Q: The target is a phage protein from the Terrabacteria group, and its sequence, which may be one domain of the whole, is: MFEANGKKYELKFNLKRIEMIENAMGMPSMPELFKNRGMLSISSLKAYIAYALKEEDGDTFVKPKEGMEMADKLIEESGYLAVNEAVVTAIQRDCPFLFPAD
The binder is a 94-residue minibinder, and its starting sequence is: SQERMRRIIEKYSKRFKKAVKKAGLNPYEAPSMFLFILLARREGYSPKEVRKELKEFLEEIAKEDPEFAKGSKKKMKIILDEAEKIFKELKEEN

Structure prediction before any mutation:
Amino acid sequence: MFEANGKKYELKFNLKRIEMIENAMGMPSMPELFKNRGMLSISSLKAYIAYALKEEDGDTFVKPKEGMEMADKLIEESGYLAVNEAVVTAIQRDCPFLFPAD
Amino acid sequence: SQERMRRIIEKYSKRFKKAVKKAGLNPYEAPSMFLFILLARREGYSPKEVRKELKEFLEEIAKEDPEFAKGSKKKMKIILDEAEKIFKELKEEN
């Protein structure tokens, strides 16, 4: 959870948001995360943030353009490692269907 | 079920983070390594392959973190032993 412009936001993923992120990046999400041992490039990290930002008290996702601007600010203010950790933690929490064996 | 997998992920994520902290590594490093463990399981990696890949990652961290670099062999062993143990246990969670 974090604040911007007097509103509280959280990162929220689901299958649809992951698909939107992949479409925006033009590449699959899970192979990149696996290849890089859970460490996203800055451009990928921004896309994950932008499409996962949701107002805490509702179902309203931030529009992609606004989300990208917020992602820039988050990374600059909190640092890469903290923001990457938050994204990866949210994916693990929200998308357990990505991780079954076999 | 998705709920069963969510509980498994939460359980092992917490356990792995404790090992990372015990080894003196920044706990913010734990989620990305744990995500790798989850994805390596899905990709059919062996425990030895998981250990090797994480060791390489930790060696890169040690180059940039002087506190972790001090006695890094012992610290990495703590993390790698736990990662390998968790990975083997996750493979048992069919």
Structures and effects alike are computed, not measured: each effect is read from how a structure prediction model scores the interface. The first step puts p.Ser32Gln in the binder's second helix. Up, down, or flat: predicted binding after this mutation?

A: Down, by a plain margin in the prediction. Ser32 sits against the target's Gly38 and Met39. Gln32 keeps both contacts and adds the target's Glu85, but the binder's Phe57 loses its contact with Met39. A likely reason is size: the longer side chain may disturb its surroundings. The parent sequence stays as it was, as it does after any step that fails to improve on it.

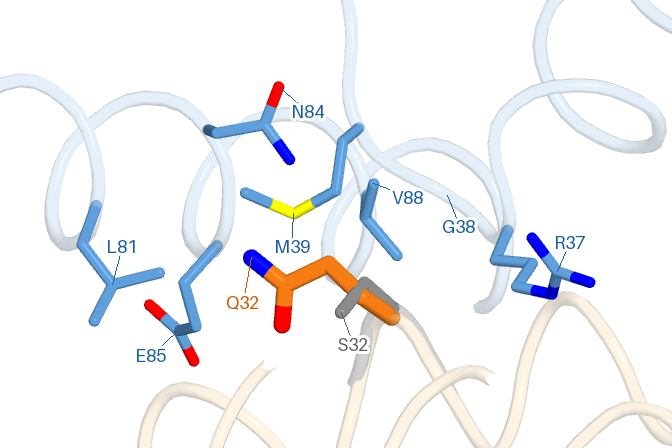
Close-up of p.Ser32Gln, with the old side chain in gray, the new one in orange and target residues including Gly38, Met39 and Glu85 in blue. Dashes in these pictures mark polar contacts in a single prediction; the text counts only contacts that most of the models share.

Q: The next step pairs two mutations, p.Ile9Val/Arg42Ile, in the first and second helices. Could you give me your best estimate of whether the pair strengthens, weakens or preserves binding to the target?

A: Weakens it, and by a lot, by this estimate. Ile9 touches the target's Gln92, Pro96 and Phe99; the smaller Val9 reaches only Gln92. The Arg42 side chain hydrogen-bonds to the backbone of the target's Leu98, whereas Ile42 merely rests on Phe99 and Pro100. Isoleucine cannot make that hydrogen bond, which probably hurts, but the step does not separate the two changes.

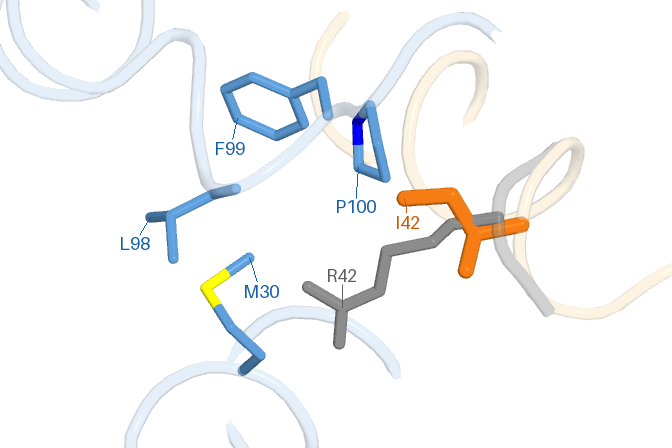
Close-up of p.Arg42Ile, with the target's Met30, Leu98, Phe99 and Pro100.

Q: Now p.Pro31Gln/Tyr45Glu, one mutation in the second helix and one in the loop after it. Is predicted binding to the target enhanced by this double variant?

A: No, strongly diminished. In the parent sequence, Pro31 lies against the target's Glu85 and Val88, and its backbone hydrogen-bonds to Gln92. Tyr45 covers the target's Phe34. With both replaced, the model no longer settles on a reliable placement, so there are no new contacts to read. Trading an aromatic ring for a charge beside Phe34 is a plausible part of the loss, though Pro31 may matter as much.

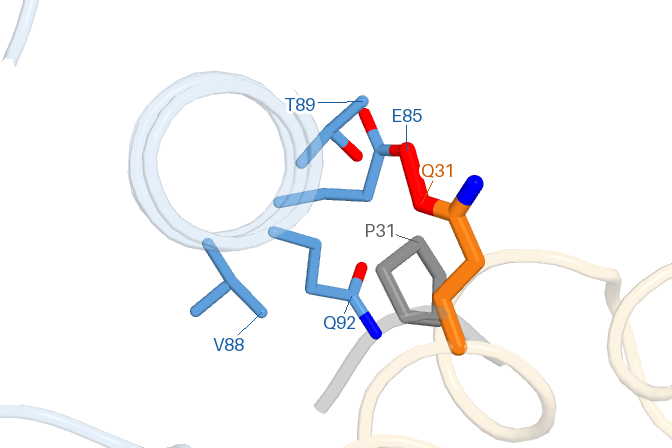
Close-up of p.Pro31Gln, with the target's Glu85, Val88, Thr89 and Gln92.

Q: A single mutation in the first helix follows: p.Arg6Ile. Up, down, or flat: predicted binding after it?

A: Down, and far down in the prediction. Arg6 touches the target's Pro96, and that is its only listed contact. The variant has no dependable predicted pose. One contact with a proline does not explain so large a drop, especially as isoleucine is itself greasy, so the cause stays open.

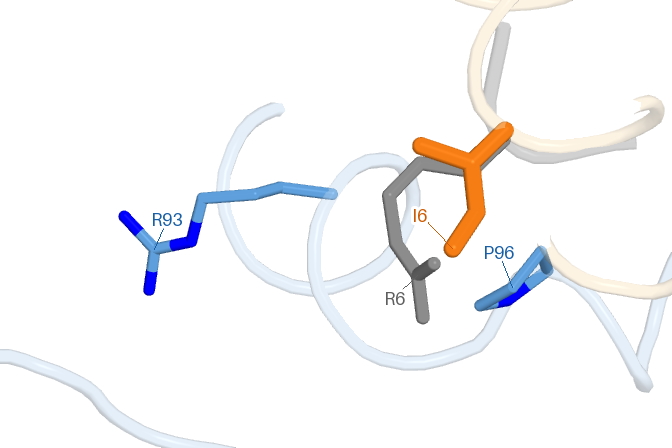
Close-up of p.Arg6Ile, the variant laid onto the parent's pose, with the target's Arg93 and Pro96.

Q: The next step is p.Leu35Lys/Glu43Asp, both in the second helix. What is your best estimate: does the pair strengthen, weaken or preserve binding to the target?

A: Weakens it severely, by this estimate. Leu35 is buried among the target's Leu33, Val88 and Phe99, and Glu43 lies along Phe34. In the variant the binder takes up a different pose, where Lys35 forms a salt bridge with the target's Glu22 and Asp43 only grazes Phe97. A charged lysine is a poor match for the greasy surroundings of Leu35, which may be why the original arrangement is abandoned. The share due to Glu43Asp is unknown.

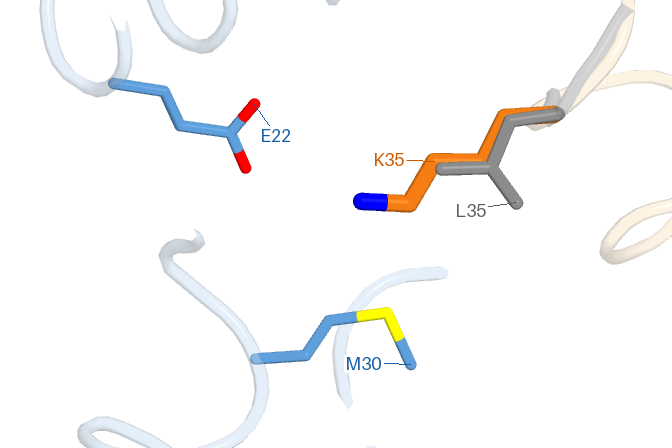
Close-up of p.Leu35Lys, the old binder laid onto the new pose, with the target's Glu22 and Met30.

Q: Position 42 comes up again, this time with a third-helix residue: p.Arg42Phe/Phe57Asp. Is predicted binding enhanced by this variant?

A: No, greatly diminished. Arg42 gives its side-chain hydrogen bond to the Leu98 backbone, and Phe57 covers the target's Arg37 and Met39. Neither replacement can be placed with any confidence. Phenylalanine cannot make Arg42's hydrogen bond, and aspartate offers Met39 no greasy surface; either could contribute.

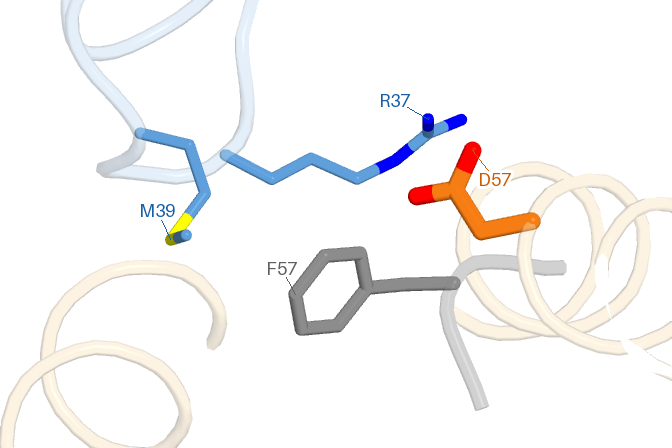
Close-up of p.Phe57Asp, the variant laid onto the parent's pose, with the target's Arg37 and Met39.

Q: The step after that is p.Met5Tyr/Phe36Val, in the first and second helices. Up, down, or flat: predicted binding after the pair?

A: Down, plainly though not drastically, in the prediction. Met5 touches the target's Pro96 and Pro100. Tyr5 keeps Pro96 and adds a side-chain hydrogen bond to the backbone of Gln92. Phe36 spans the target's Phe34 and Arg37, while Val36 reaches only Arg37. Elsewhere, Lys17 gains a salt bridge with the target's Glu85, but Ile9 loses Pro96 and Phe99, and the Glu53 backbone loses its hydrogen bond to Arg37. The smaller valine may explain the lost Phe34 contact; the overall drop cannot be assigned to one mutation.

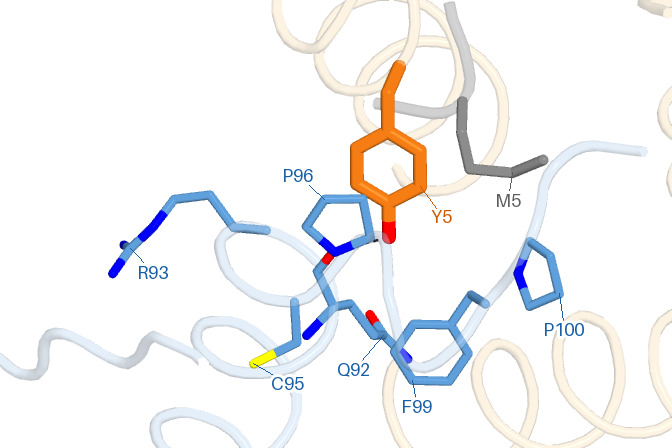
Close-up of p.Met5Tyr, with target residues including Gln92, Pro96 and Pro100.

Q: Next is p.Arg42Tyr, with nothing else changed. Could you estimate whether it strengthens, weakens or preserves binding to the target?

A: Weakens it heavily, by this estimate. The mutation stands alone, so the predicted loss belongs to position 42. No trustworthy pose emerges to show what Tyr42 does. Tyrosine is polar at its tip but carries no positive charge, which may be what is missed.

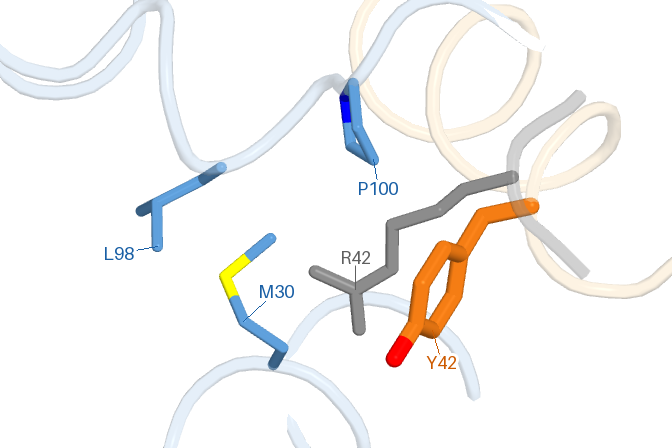
Close-up of p.Arg42Tyr, with the target's Met30, Leu98 and Pro100.

Q: Then p.Arg6Met/Phe36Leu, again pairing the first and second helices. Is binding to the target enhanced in the prediction?

A: No, strongly diminished. Arg6 loses its place against Pro96, and Phe36 its place against Phe34 and Arg37, with no clear pose to replace them. Leucine is greasy but not aromatic, so a missing ring beside the target's Phe34 is one possible reason. The two mutations cannot be told apart here.

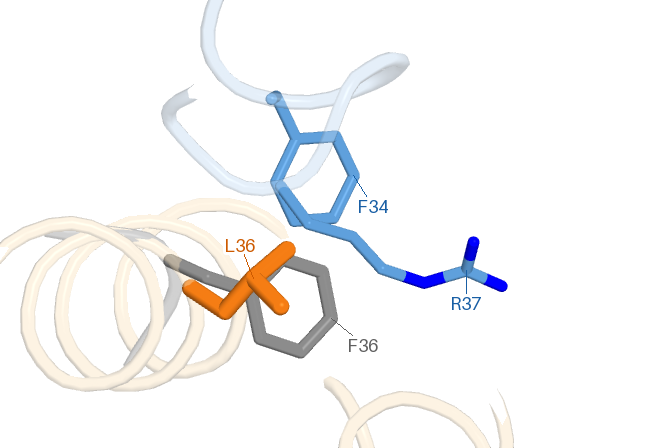
Close-up of p.Phe36Leu, the variant laid onto the parent's pose, with the target's Phe34 and Arg37.

Q: Back to position 32, alone this time, with p.Ser32Trp. Up, down, or flat: predicted binding after this mutation?

A: Down, and a long way, in the prediction. Serine fits beside the target's Gly38 and Met39; with tryptophan there, the model finds no firm placement. Bulk is the likely problem, in keeping with the milder loss predicted for glutamine.

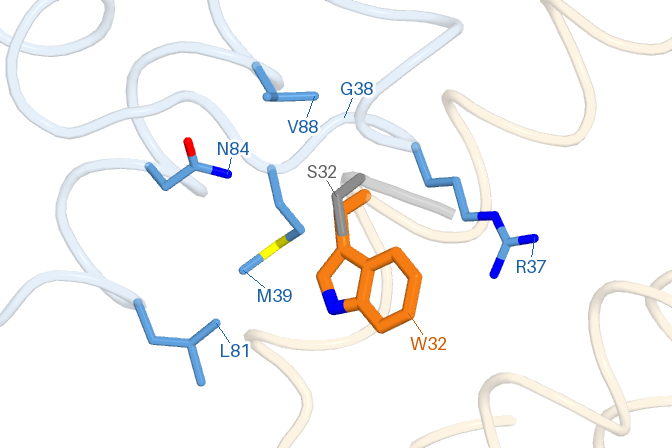
Close-up of p.Ser32Trp, with target residues including Gly38, Met39 and Val88.

Q: The next step changes two neighbors in the second helix, p.Leu35Trp/Phe36Tyr. What is your best estimate of the effect on binding to the target?

A: Weakens it greatly, by this estimate. Leu35 contacts the target's Leu33, Val88 and Phe99, Phe36 contacts Phe34 and Arg37, and the model cannot place either replacement reliably. Tryptophan may simply be too large for the space Leu35 fills, but Phe36Tyr came with it, so that remains a guess.

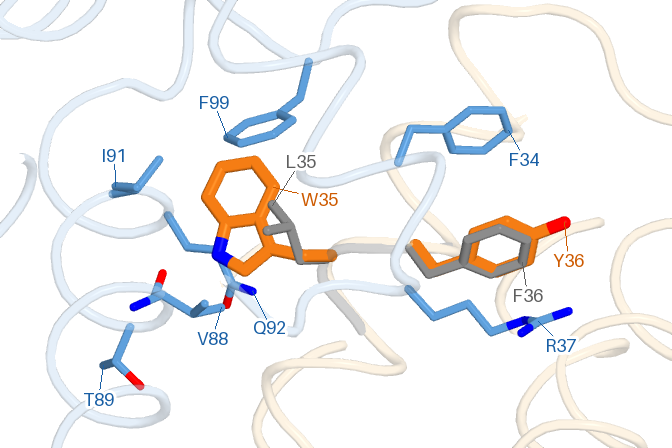
Close-up of p.Leu35Trp/Phe36Tyr, the variant laid onto the parent's pose, with target residues including Phe34, Arg37, Val88 and Phe99.

Q: Position 35 is now changed by itself, to p.Leu35Met. Is predicted binding to the target enhanced by this variant?

A: Yes, plainly enhanced. Met35 keeps Leu33, Val88 and Phe99 and also touches the target's Gly38, Ile91 and Gln92. In addition, Glu60 gains a salt bridge with Arg37, while Ala40 loses its contact with Phe34. Methionine is greasy like leucine but longer, which probably lets it reach more of the target. Met35 is carried forward into the parent sequence.

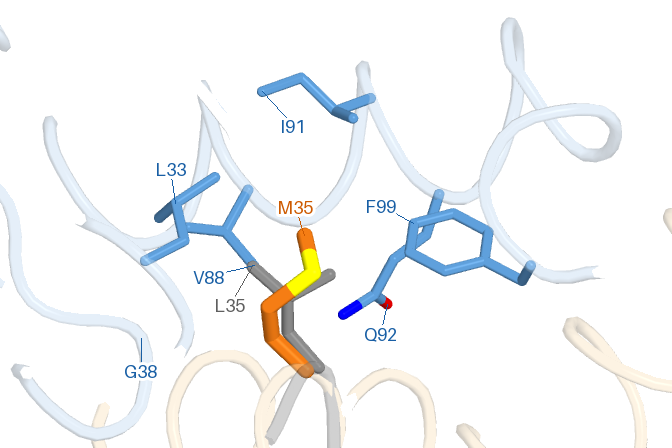
Close-up of p.Leu35Met, with the target's Leu33, Gly38, Val88, Ile91, Gln92 and Phe99.

Q: With Met35 in place, the next step is p.Arg42Lys. Up, down, or flat: predicted binding after it?

A: Flat, in the prediction. Lys42 keeps the side-chain hydrogen bond to the Leu98 backbone but gives up Arg42's contact with the target's Pro100. Small shifts elsewhere go both ways: Met5 gains Pro100, Pro31 gains Val88, and Gln2 loses Pro96. Lysine shares arginine's positive charge, which probably explains why it is tolerated. With no gain, Arg42 stays.

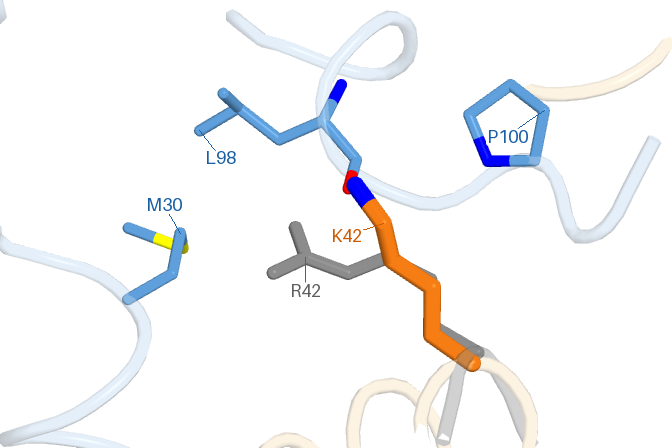
Close-up of p.Arg42Lys, with the target's Met30, Leu98 and Pro100.

Q: Next comes p.Arg6Lys/Leu38Asn, in the first and second helices. Could you estimate whether the pair strengthens, weakens or preserves binding to the target?

A: Weakens it badly, by this estimate. Arg6 rests on the target's Pro96, and Leu38 on Gln92 and Phe99; the variant gives no convincing pose. Polar asparagine is a poor partner for Phe99, a likely contributor. Lysine keeps the charge at position 6, yet this pairing cannot show whether that is enough.

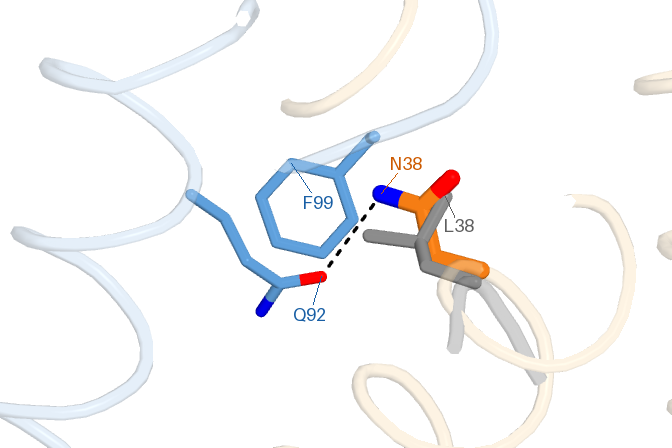
Close-up of p.Leu38Asn, with the target's Gln92 and Phe99.

Q: Two second-helix residues now shrink together: p.Tyr28Ala/Ser32Ala. Is predicted binding enhanced by the double variant?

A: Yes, plainly enhanced. Ala28 keeps Tyr28's contacts with the target's Leu81 and Glu85 and drops Ala82. Ala32 still touches Gly38 and Met39, just as Ser32 does. Nearby, Pro31 gains Val88 and Arg42 gains Phe99, while Gln2 loses Pro96. Small side chains seem to suit this stretch, though the gain cannot be divided between the two. Both alanines join the parent sequence.

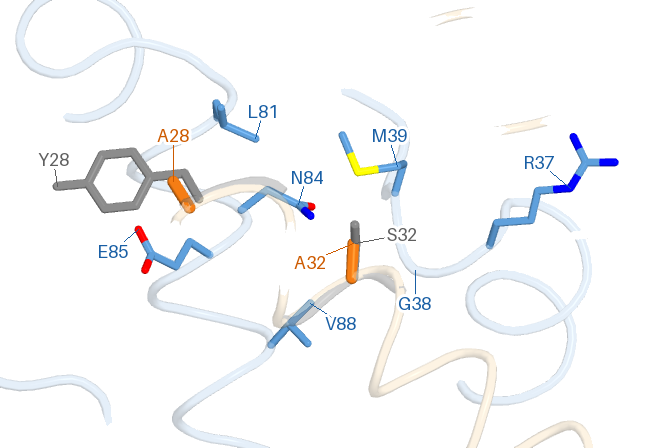
Close-up of p.Tyr28Ala/Ser32Ala, with target residues including Gly38, Met39, Leu81 and Glu85.

Q: The next step is p.Arg42Glu/Asn94Arg, the second mutation falling on the binder's last residue. Up, down, or flat: predicted binding after the pair?

A: Down, and sharply, in the prediction. Arg42's hydrogen bond to the Leu98 backbone disappears, and Glu42 has only marginal contact with the target's Leu98, Phe99 and Pro100. Arg94, like Asn94, stays at the fringe, near Ala101 and now Asp102. Met5 gains Phe99 and Ala101, and Arg41 swaps its contact with Ala101 for a side-chain hydrogen bond to the Pro100 backbone, without rescuing the result. Reversing the charge at position 42 is the likelier cause, but the step does not prove it.

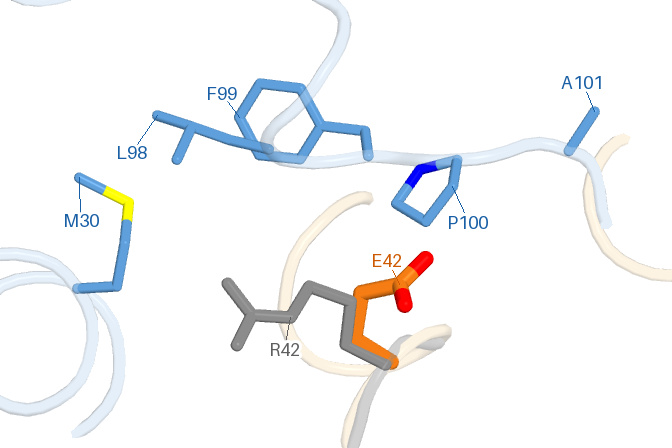
Close-up of p.Arg42Glu, with the target's Met30, Leu98, Phe99, Pro100 and Ala101.

Q: Now p.Glu29Tyr/Ile86Leu, in the second and fourth helices. What is your best estimate for binding to the target?

A: Strengthens it, and by a large margin, by this estimate. Glu29 touches only the target's Leu81; Tyr29 touches Leu81 and Met39. An aromatic ring should suit these two greasy residues better than a charged side chain. Position 86 has no steady contact with the target before or after, so the contacts point to Tyr29, but no variant tests it alone. Both mutations are carried forward.

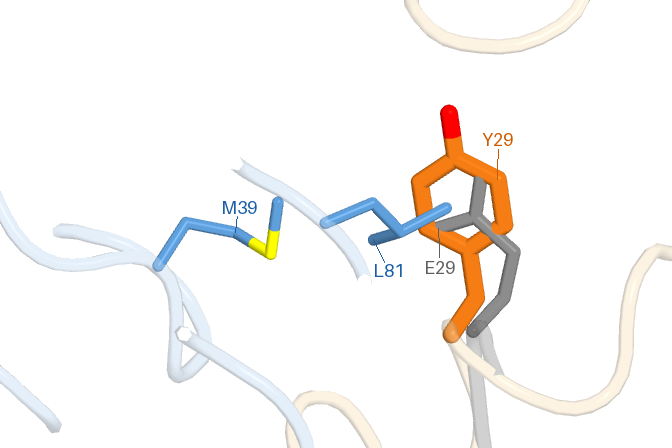
Close-up of p.Glu29Tyr, with the target's Met39 and Leu81.

Q: The step that follows is p.Met35Ala/Ala69Gly, the second mutation lying in a loop. Is binding to the target enhanced in the prediction?

A: No, plainly diminished. Met35 touches six target residues: Leu33, Gly38, Val88, Ile91, Gln92 and Phe99. Ala35 is left with faint contact to Val88 and Gln92. Alanine is probably too short to fill the space. Position 69 has no steady contact either way, though its mutation could still have some effect.

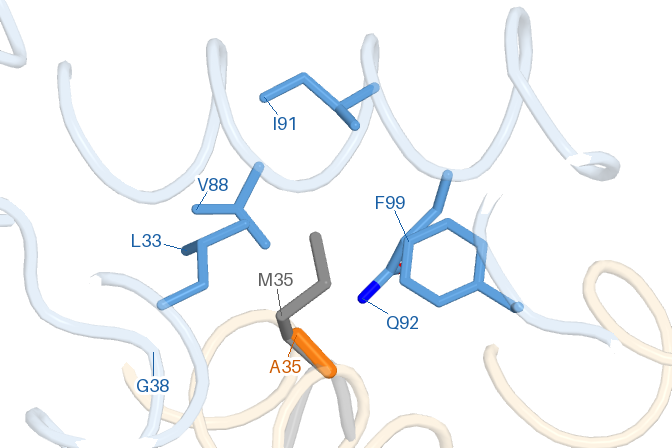
Close-up of p.Met35Ala, with the target's Leu33, Gly38, Val88, Ile91, Gln92 and Phe99.

Q: And p.Phe34Leu/Phe57Trp, in the binder's second and third helices: up, down, or flat for predicted binding?

A: Down, by a plain margin in the prediction. The binder's residue 34 has only slight contact with the target's Gln92 in both versions, and Trp57 keeps Phe57's contacts with Arg37 and Met39. The differences lie elsewhere: Arg41 loses its side-chain hydrogen bond to the Phe99 backbone, and Glu60 replaces Glu56 as a salt-bridge partner for Arg37. Why these mutations would cause that is not clear from the contacts.

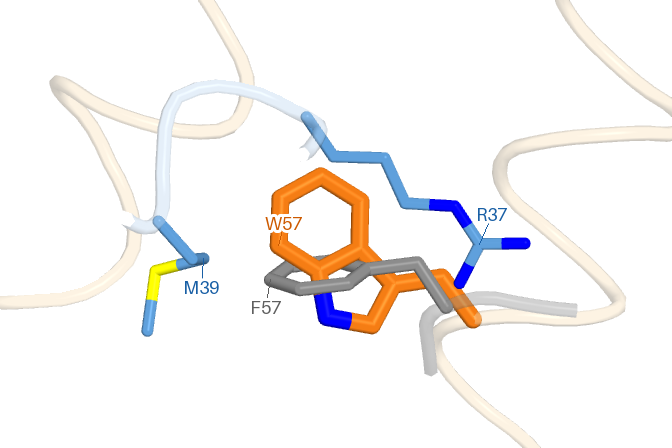
Close-up of p.Phe57Trp, with the target's Arg37 and Met39.

Q: Which sequence is the overall best, and what does it say this target wants from a binder?

A: The best by prediction is the parent sequence left standing, which carries p.Tyr28Ala/Glu29Tyr/Ser32Ala/Leu35Met/Ile86Leu and ranks far above the start: SQERMRRIIEKYSKRFKKAVKKAGLNPAYAPAMFMFILLARREGYSPKEVRKELKEFLEEIAKEDPEFAKGSKKKMKIILDEAEKLFKELKEEN

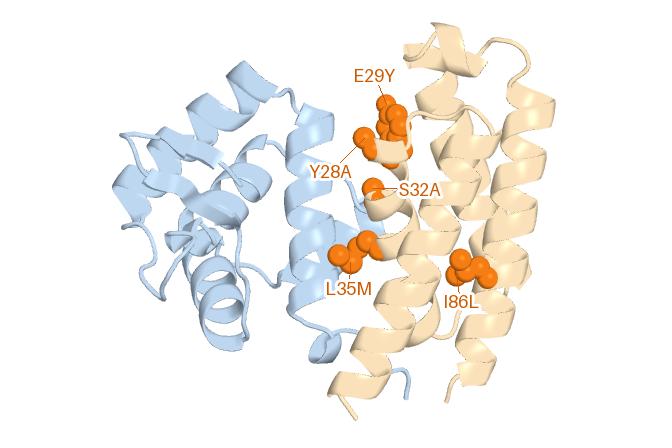
The whole final complex, with the target in pale blue, the binder in pale orange and the side chains that differ from the start as orange spheres.

The predictions favor a second helix that does most of the work. Position 35 sits at its center and wants a long, flexible, greasy side chain: methionine beats leucine on its own, while lysine, tryptophan and alanine all lose, each alongside another mutation. Position 32, against Gly38 and Met39, wants something small; glutamine and tryptophan each lose alone, and alanine does well together with Ala28. Position 29 appears to favor an aromatic ring over Leu81 and Met39, though Tyr29 was tested only with Leu86.

Position 42 wants a positive charge near the Leu98 backbone. Lysine matches arginine, tyrosine alone fails, and isoleucine, phenylalanine and glutamate fail in pairs. Arg6 is also best kept: isoleucine alone costs a great deal, for reasons the contacts do not show, and methionine and lysine fare no better in pairs.

Around these, the safer choice is to keep Met5, Ile9, Leu38 and Phe36 against the greasy surface formed by Phe34, Pro96, Phe99 and Pro100, along with Pro31, Tyr45 and Phe57. Every change tried at these positions lowers predicted binding, but always in company, so their individual weight is unsettled. Above all, the predictions advise against putting charge or excess bulk into the greasy center of the interface, and against removing the positive charge at position 42.